The starting design is a 63-residue helical minibinder that lays its first two helices against a mostly helical face of TorD, the TorA maturation chaperone from Shewanella. All structures and binding effects here are computed, and none has been checked by experiment.

Target sequence: MHLNISSDTYATWGALANVLGYLLHQYPERELIDNFKEQQLARTWPVLTSSSNEKQALDELDRALVGWDSSEEHLVELKLDFGRLFFGPGEPIAAPWGSVYLCESQILFDRSTAKLAKFYAEHAIKVDCEKHEPVDHIGLIMVTLAYLFEQLALNPCDEFKYDAAVALLQEHLLPWGYRCLSLAEQNANTPFYRSIAHLAQVYLHTLAEKLGVIVVQRKLYR

Starting design: MSRDEREEFDRQRAFFMIFLRLFRKQRFLFDGDEFDRMMKEKMEIFLRFFGEDGERDRREFRA

Predicted starting complex, target first:
Amino acid sequence: MHLNISSDTYATWGALANVLGYLLHQYPERELIDNFKEQQLARTWPVLTSSSNEKQALDELDRALVGWDSSEEHLVELKLDFGRLFFGPGEPIAAPWGSVYLCESQILFDRSTAKLAKFYAEHAIKVDCEKHEPVDHIGLIMVTLAYLFEQLALNPCDEFKYDAAVALLQEHLLPWGYRCLSLAEQNANTPFYRSIAHLAQVYLHTLAEKLGVIVVQRKLYR
Amino acid sequence: MSRDEREEFDRQRAFFMIFLRLFRKQRFLFDGDEFDRMMKEKMEIFLRFFGEDGERDRREFRA
């Protein structure tokens, strides 16, 4: 029974998943960070736990944006950090694909990727990704989660969407997502990406708690 | 609405506006018709839960 989660909470969860998904998936752009500073992203960020841990992450994000001056030097620092953590060239420090952690081969497009694709097909979920991009990219999974929460915001009694969101988290994201985000937080060179990785972890822990998701420990190969 | 609840609503509303601006910049990642549908749905959520209707509903429901 999930009737204790309000429609406006689902709407907030959807917005968070969208923002986090974008930031973990796409290179930063000058205008984007300018807007985050102007609109005070850190001070408007929904407070989920009110813990000192969460406050620390928000304070770090705020300091990163206060210090942002829109210079090419600052933008290059963010782009280099994003690439090191999530994209490359070479092996990303916080590889953002599930099969890297869940499969012994540690390559893209392995058994766990296929299981996620099958899950999406079974739930009539279409993932909008480029031709050679695996659907198990953490950012794409976050955007899919956002879609599910948006549908629940509009119809909170939709048991099918609720069950899909729980299953997506429990079986396809949380078994490896915490490791990915922990690696990103521990190895980030910029306070921006360190705090975003931290806030993503706070978000996922909050979802797991509020949705009653039980995370089964699995052997991780990375 | 309590002070804490009002602050939470204002924060959520402001954050959602940042999200909408971010999503608008992504229009080139989607087919034009698909983007319009997605944007319309996100605007519906915003107006329902974070616009004047949402503020009124929270005030009345939670009072």
């Amino acid at each position: 029974m999930h009737l204790n989660i309000s429609s406006d909470t689902y709407a907030t969860w959807g917005a968070l998943a969208n923002v986090l998904g974008y930031l973990l998936h796409q290179y930063p752009e000058r205008e984007l960070i300018d807007n985050f500073k102007e609109q005070q992203l850190a001070r408007t960020w929904p407070v989920l736990t009110s813990s000192s841990n969460e406050k620390q992450a928000l304070d770090e994000l705020d300091r990163a944006l206060v210090g942002w001056d829109s210079s090419e030097e600052h933008l290059v620092e963010l782009k280099l950090d994003f690439g090191r953590l999530f994209f490359g060239p070479g092996e990303p420090i916080a590889a953002p694909w599930g099969s890297v952690y869940l499969c012994e081969s540690q390559i893209l497009f392995d058994r766990s990727t296929a299981k996620l694709a099958k899950f999406y097909a079974e739930h009539a979920i279409k993932v909008d990704c480029e031709k050679h991009e695996p659907v198990d990219h953490i950012g794409l999974i976050m955007v899919t989660l956002a879609y599910l929460f948006e549908q629940l915001a509009l119809n909170p009694c939709d048991e099918f969407k609720y069950d899909a969101a729980v299953a997506l988290l429990q079986e396809h994201l949380l078994p490896w997502g915490y490791r990915c985000l922990s690696l990103a937080e521990q190895n980030a060179n910029t306070p921006f990406y360190r705090s975003i990785a931290h806030l993503a972890q706070v978000y996922l822990h909050t979802l797991a708690e509020k949705l009653g998701v039980i995370v089964v420990q699995r052997k991780l190969y990375r | 609405m309590s002070r804490d609840e009002r602050e939470e609503f204002d924060r959520q509303r402001a954050f959602f506006m940042i999200f909408l601006r971010l999503f608008r910049k992504q229009r080139f990642l989607f087919d034009g018709d698909e983007f319009d549908r997605m944007m319309k749905e996100k605007m519906e959520i915003f107006l329902r839960f974070f616009g004047e209707d949402g503020e009124r509903d929270r005030r009345e429901f939670r009072a």

The binder's first helix sets hydrophobic side chains against the target's A15, V19, Y22, F36 and L41, while its second runs past the target's E150, Q151 and L154. Each variant is built on and compared with the working design, the best so far. Mutations always belong to the binder.

## F15R+E44L

Binder F15 nestles among the target's A15, L16, V19, L41, T44, W45 and P46, and binder E44 rests on target L154. What does F15R+E44L do?

Predicted affinity falls sharply, and the binder cannot be placed with any confidence. A charge in a largely nonpolar pocket is the likely cause, though the mutations are not tested separately.

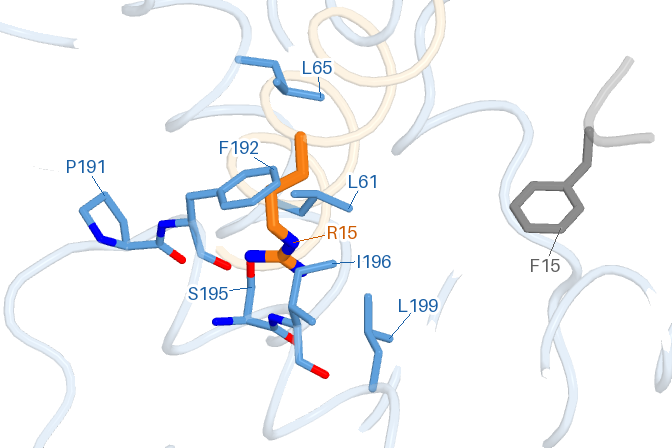
F15R, with the variant laid onto the earlier design's pose, shows the old side chain in gray, the new in orange, and target residues including L61, L65 and F192 in blue. These views use one predicted model apiece and draw its polar contacts as dashes; some don't hold up in repeat predictions, and the text doesn't count them.

## F19A

One turn along the first helix, F19 lies against the target's A15, N18 and V19. What happens when F19A removes its ring?

The variant is predicted to bind more tightly and becomes the working design. The alanine touches only target A15, but binder F16 gains target A11 and T12, and binder L22 gains target F36. Binder E34 and E41 also lose acidic target neighbors. A small side chain probably lets the helix settle more snugly.

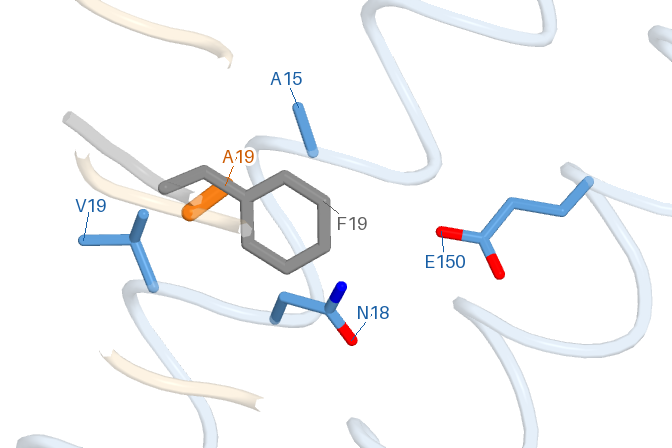
F19A beside target A15, N18, V19 and E150.

## M38R

M38, in the binder's second helix, leans on target Y147. How does M38R fare?

Predicted affinity holds steady, so methionine stays. Arginine keeps the tyrosine contact and hydrogen bonds to the backbone of target K126, a gain perhaps offset by the cost of shedding water.

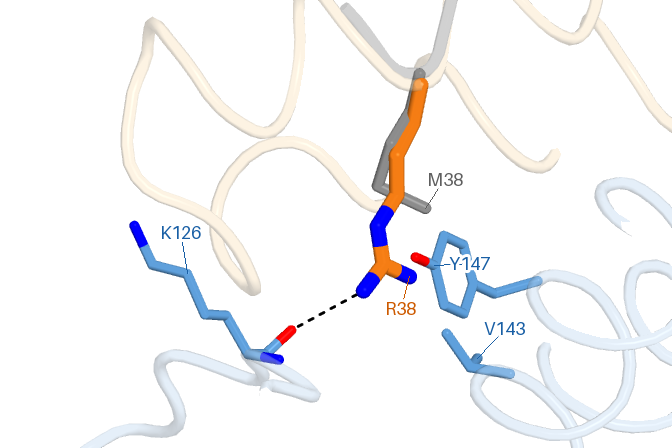
M38R with target K126, V143 and Y147.

## F15P+F30M

Binder F15 fills the pocket beside target W45, and the binder's loop residue F30 touches target V143. What follows from F15P+F30M?

The variant is predicted to bind far more weakly, with no reliable bound arrangement. Proline would both vacate the pocket and disrupt the helix, making it the likelier culprit, although F30M may contribute.

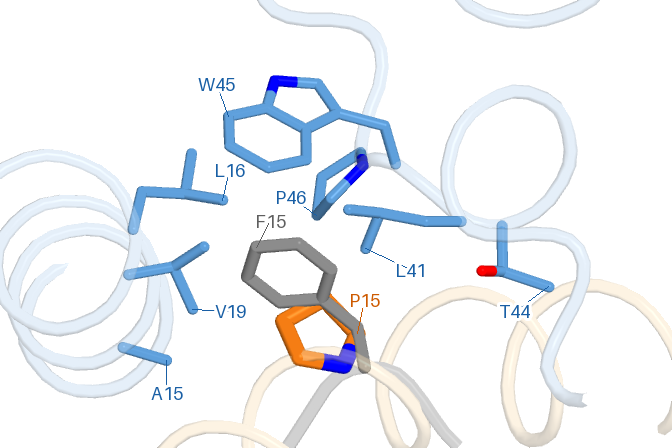
F15P among target A15, L16, V19, L41, T44, W45 and P46.

## F28L

Near the end of the first helix, F28 contacts the target's H25 and Q26. Does F28L make a difference?

Predicted binding is essentially unchanged, and the mutation is set aside. Leucine only grazes target E130, which suggests that the ring's contacts add little.

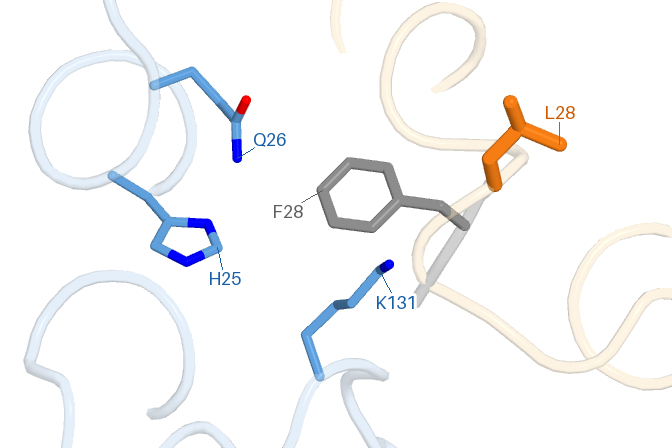
F28L near target H25, Q26 and K131.

## I18L+A19L

Binder I18 meets the target's F36, Q39 and L41, while binder A19 faces target A15. Where does I18L+A19L lead?

Predicted affinity falls. L18 touches target V19 and F36, and L19 touches target A15 and N18. The packing that binder F16 and L22 gained with F19A disappears, so renewed bulk at 19 is a plausible cause, though I18L may share the blame.

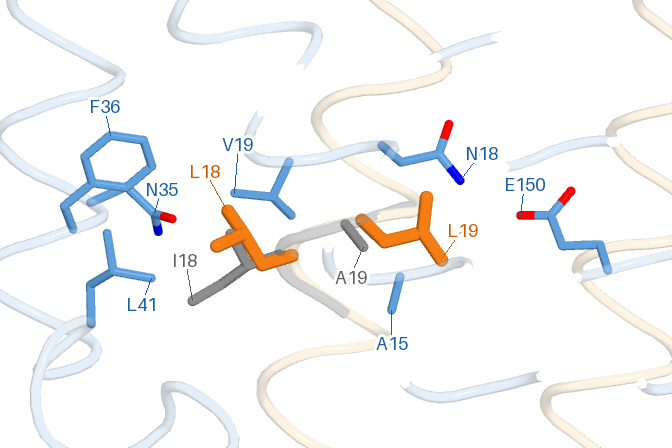
I18L+A19L with target A15, N18, V19, F36 and L41.

## R11K+R21V

Two first-helix arginines, R11 and R21, rest on target T44 and N35 respectively. What comes of R11K+R21V?

Predicted affinity stays level, and neither mutation is kept. Lysine still reaches T44, while valine finds no lasting partner, so the N35 contact appears dispensable.

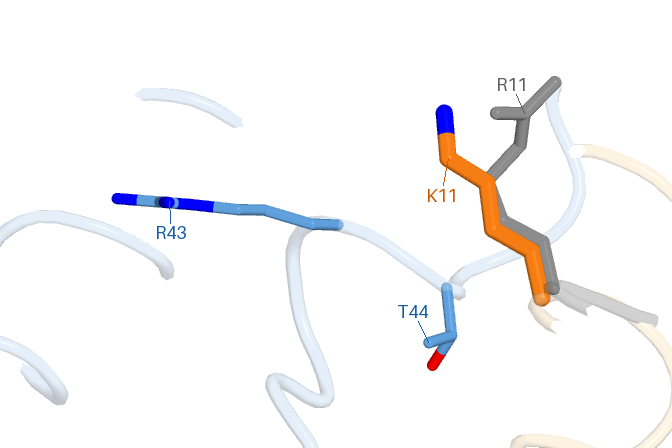
R11K beside target R43 and T44.

## F28L+R48A

Binder F28 sits against target H25 and Q26, and R48 in the second helix just brushes target A153 and L154. How does F28L+R48A compare?

It is predicted to bind about as tightly as the working design, which stands. L28 skims target E130 and K131, and A48 has no stable contact. Binder L29 trades target L140 for H25 and K131, among other shifts that seem to balance out.

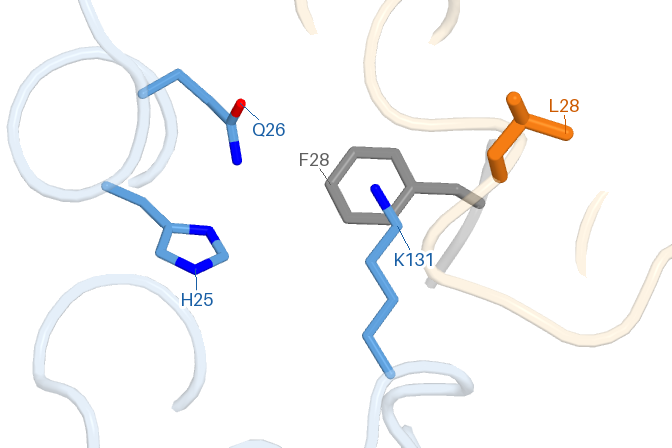
F28L alongside target H25, Q26 and K131.

## F30W+E44Y

Binder F30 touches target V143, and binder E44 touches target L154. What do the larger side chains of F30W+E44Y bring?

They leave predicted affinity about where it was and are not retained. Tryptophan adds target K126 and V127, while tyrosine stays on L154. Extra contact with this target loop seems to offer little.

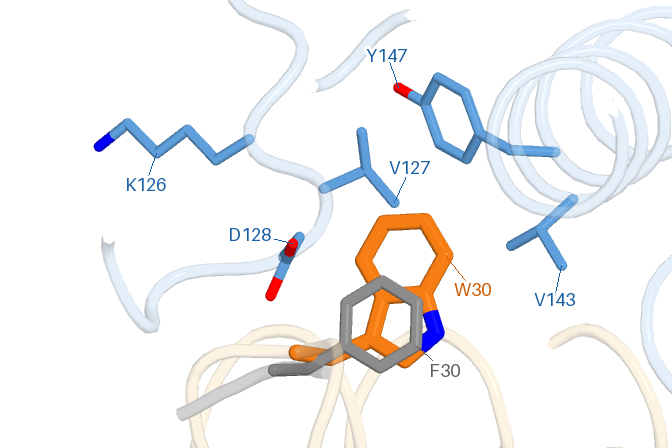
F30W with target K126, V127, D128, V143 and Y147.

## F16H

In the first helix, F16 covers the target's A11, T12 and A15. What is the effect of the smaller, more polar ring of F16H?

Predicted affinity hardly moves, and phenylalanine remains. Histidine still reaches A11 and A15, apparently enough coverage for these small side chains.

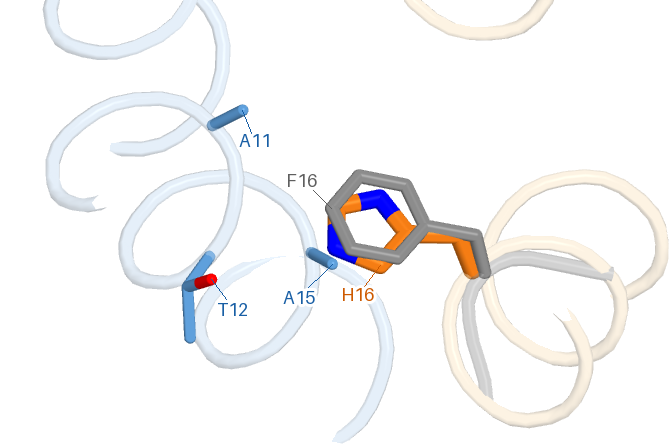
F16H against target A11, T12 and A15.

## R11K+F16Y

With binder R11 on target T44 and binder F16 over target A11, T12 and A15, what does R11K+F16Y change?

Predicted binding is comparable, so the working design stays. Lysine holds T44, and tyrosine keeps A15 while hydrogen bonding to target E150. The new bond may simply compensate for lost packing.

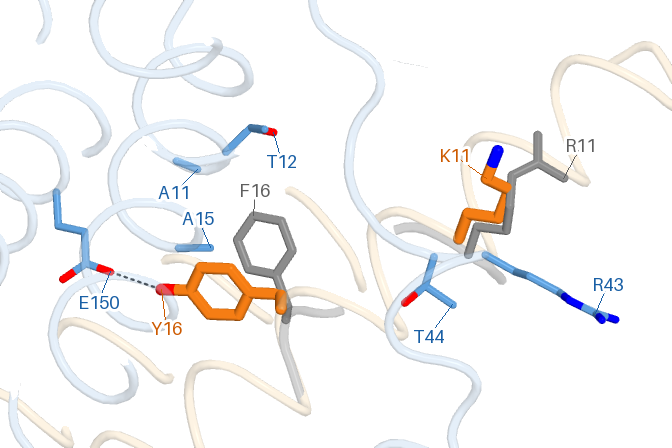
R11K+F16Y with target A11, T12, A15, T44 and E150.

## I18M+R21Q

Binder I18 lies against target F36, Q39 and L41, and binder R21 against target N35. How does the interface respond to I18M+R21Q?

There is no clear change in predicted affinity, and neither mutation carries forward. Methionine keeps isoleucine's partners, and glutamine hydrogen bonds to N35. The patch seems to accept more than one hydrophobic shape.

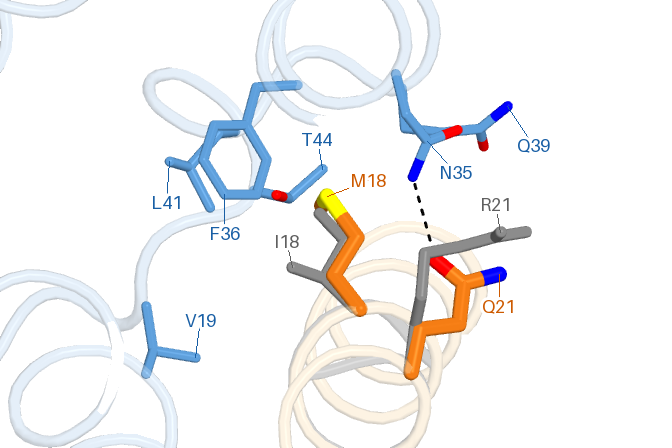
I18M+R21Q near target N35, F36, Q39 and L41.

## F23Q+L29F

Binder F23 only brushes target N18. Binder L29 tucks against target L140 and V143 and shares a backbone hydrogen bond with target D128. What results from F23Q+L29F?

The variant is predicted to bind more weakly. Q23 still skims N18, but F29 leaves leucine's partners for target H25, C129 and K131. The ring may fit that niche poorly, or F23Q may loosen the binder's own packing; the pair cannot distinguish these explanations.

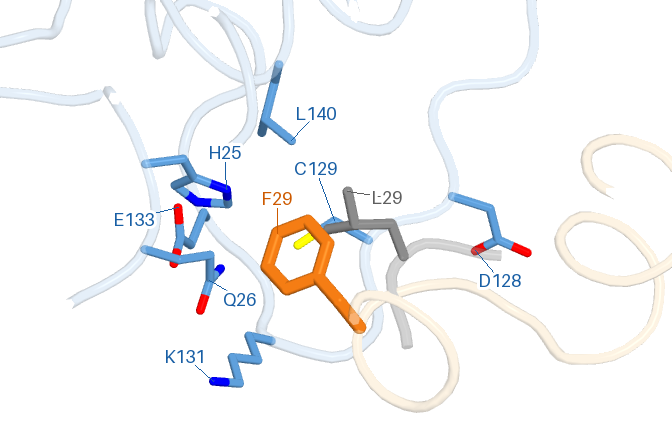
L29F amid target H25, D128, C129, K131 and L140.

## F28T+F49A

Binder F28 contacts target H25 and Q26, while F49 in the second helix contacts target S7, D8 and A11. What happens when F28T+F49A removes both rings?

Predicted affinity rises, and this becomes the working design. T28 only grazes target D128 and E130, and A49 has no persistent partner, so the contacts do not explain the gain.

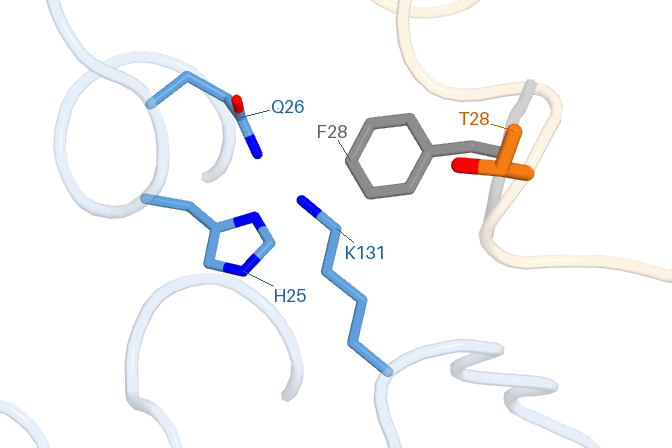
F28T near target H25, Q26 and K131.

## R11H+A19K

Binder R11 rests on target T44, and binder A19 on target A15. What should we expect from R11H+A19K?

Predicted affinity falls steeply, and no dependable pose emerges. A long, charged lysine probably cannot fit where the helix comes so close to the target, though a role for R11H cannot be excluded.

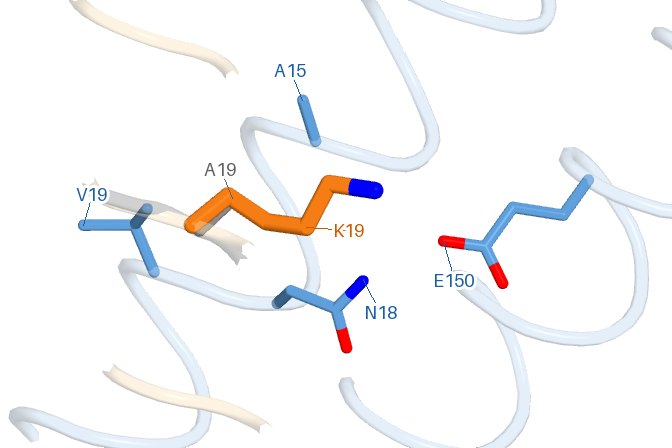
A19K with target A15, N18, V19 and E150.

## M38R in a new background

Binder M38 still leans on target Y147. With F28T+F49A in place, what does M38R do?

Predicted affinity is again about the same, and methionine is kept. Arginine touches Y147 and bonds to the backbone of target K126, while binder F30 loses target V143, possibly an even trade.

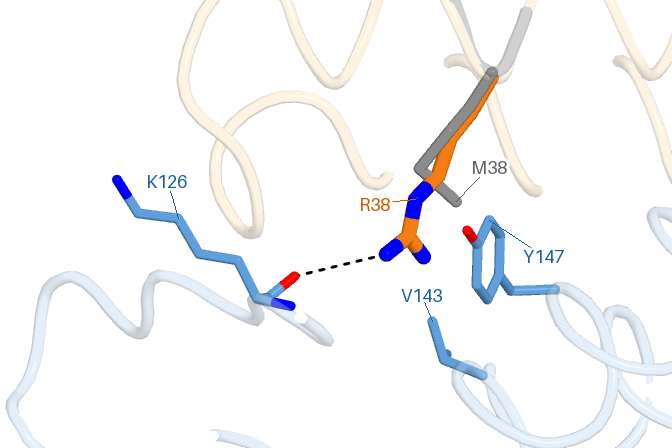
M38R beside target K126, V143 and Y147.

## T28F+A49L

Binder T28 lightly meets target D128 and E130, and binder A49 has no regular contact. How does adding bulk through T28F+A49L play out?

The variant is predicted to bind about equally well and is not adopted. F28 reaches target Q26 and L49 reaches target D8, so position 49 appears to tolerate a medium aliphatic side chain.

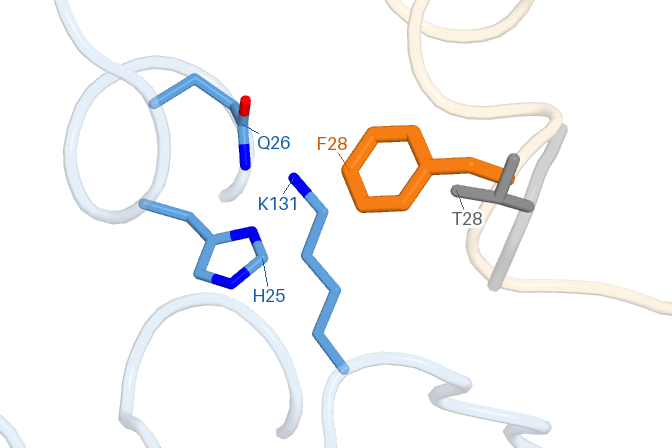
T28F with target H25, Q26 and K131.

## T28F

Binder T28 sits at the fringe of target D128 and E130. What does T28F do alone?

Predicted affinity shows no real shift, and threonine stays. The ring regains target H25 and Q26, while binder L29 loses target V143. Since restoring F28 costs nothing evident, the gain from F28T+F49A most likely comes from F49A. A large ring may sit poorly beside the target's polar S7 and D8.

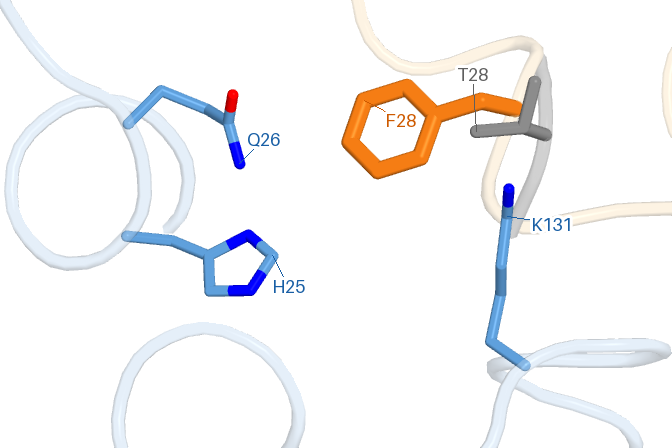
T28F alongside target H25, Q26 and K131.

## What TorD asks of a binder

The best design overall carries F19A+F28T+F49A. It is predicted to bind far more tightly than the start, with a confidently modeled interface.

Final design: MSRDEREEFDRQRAFFMIALRLFRKQRTLFDGDEFDRMMKEKMEIFLRAFGEDGERDRREFRA

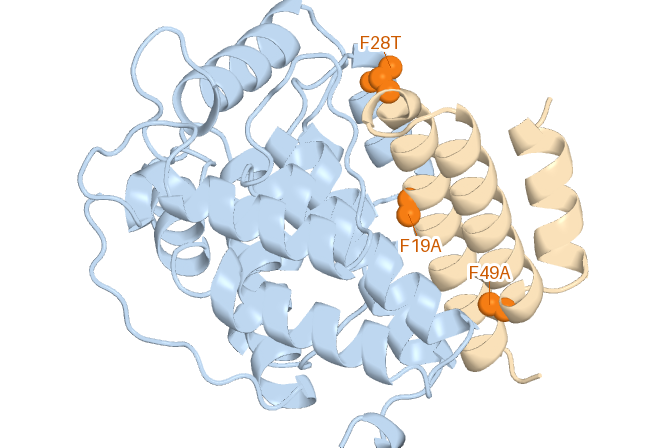
The whole final complex, with the target in pale blue, the binder in pale orange and the side chains that differ from the start as orange spheres.

The predictions favor a first helix that sits close to the target, with a large hydrophobic side chain, F15, in the pocket lined by target L16, V19, L41 and W45, and a small one, alanine, at binder position 19. Hydrophobic residues at binder positions 18 and 22 cover target F36, and a ring at 16 covers target A15. Binder L29 suits the niche at target L140 and V143, although that evidence, like that for F15, comes from paired mutations.

On the second helix, the model has K42 forming a salt bridge with target E150, E41 hydrogen bonding to target Q151 and I45 resting on target L154, but no variant tests these. Binder position 49 appears better served by alanine or leucine than by phenylalanine. Positions 21, 28 and 38 tolerate the substitutions tried, and added hydrogen bonds bring no clear predicted gain. Above all, the predictions argue against charge or proline at binder position 15, and against bulk or charge at 19.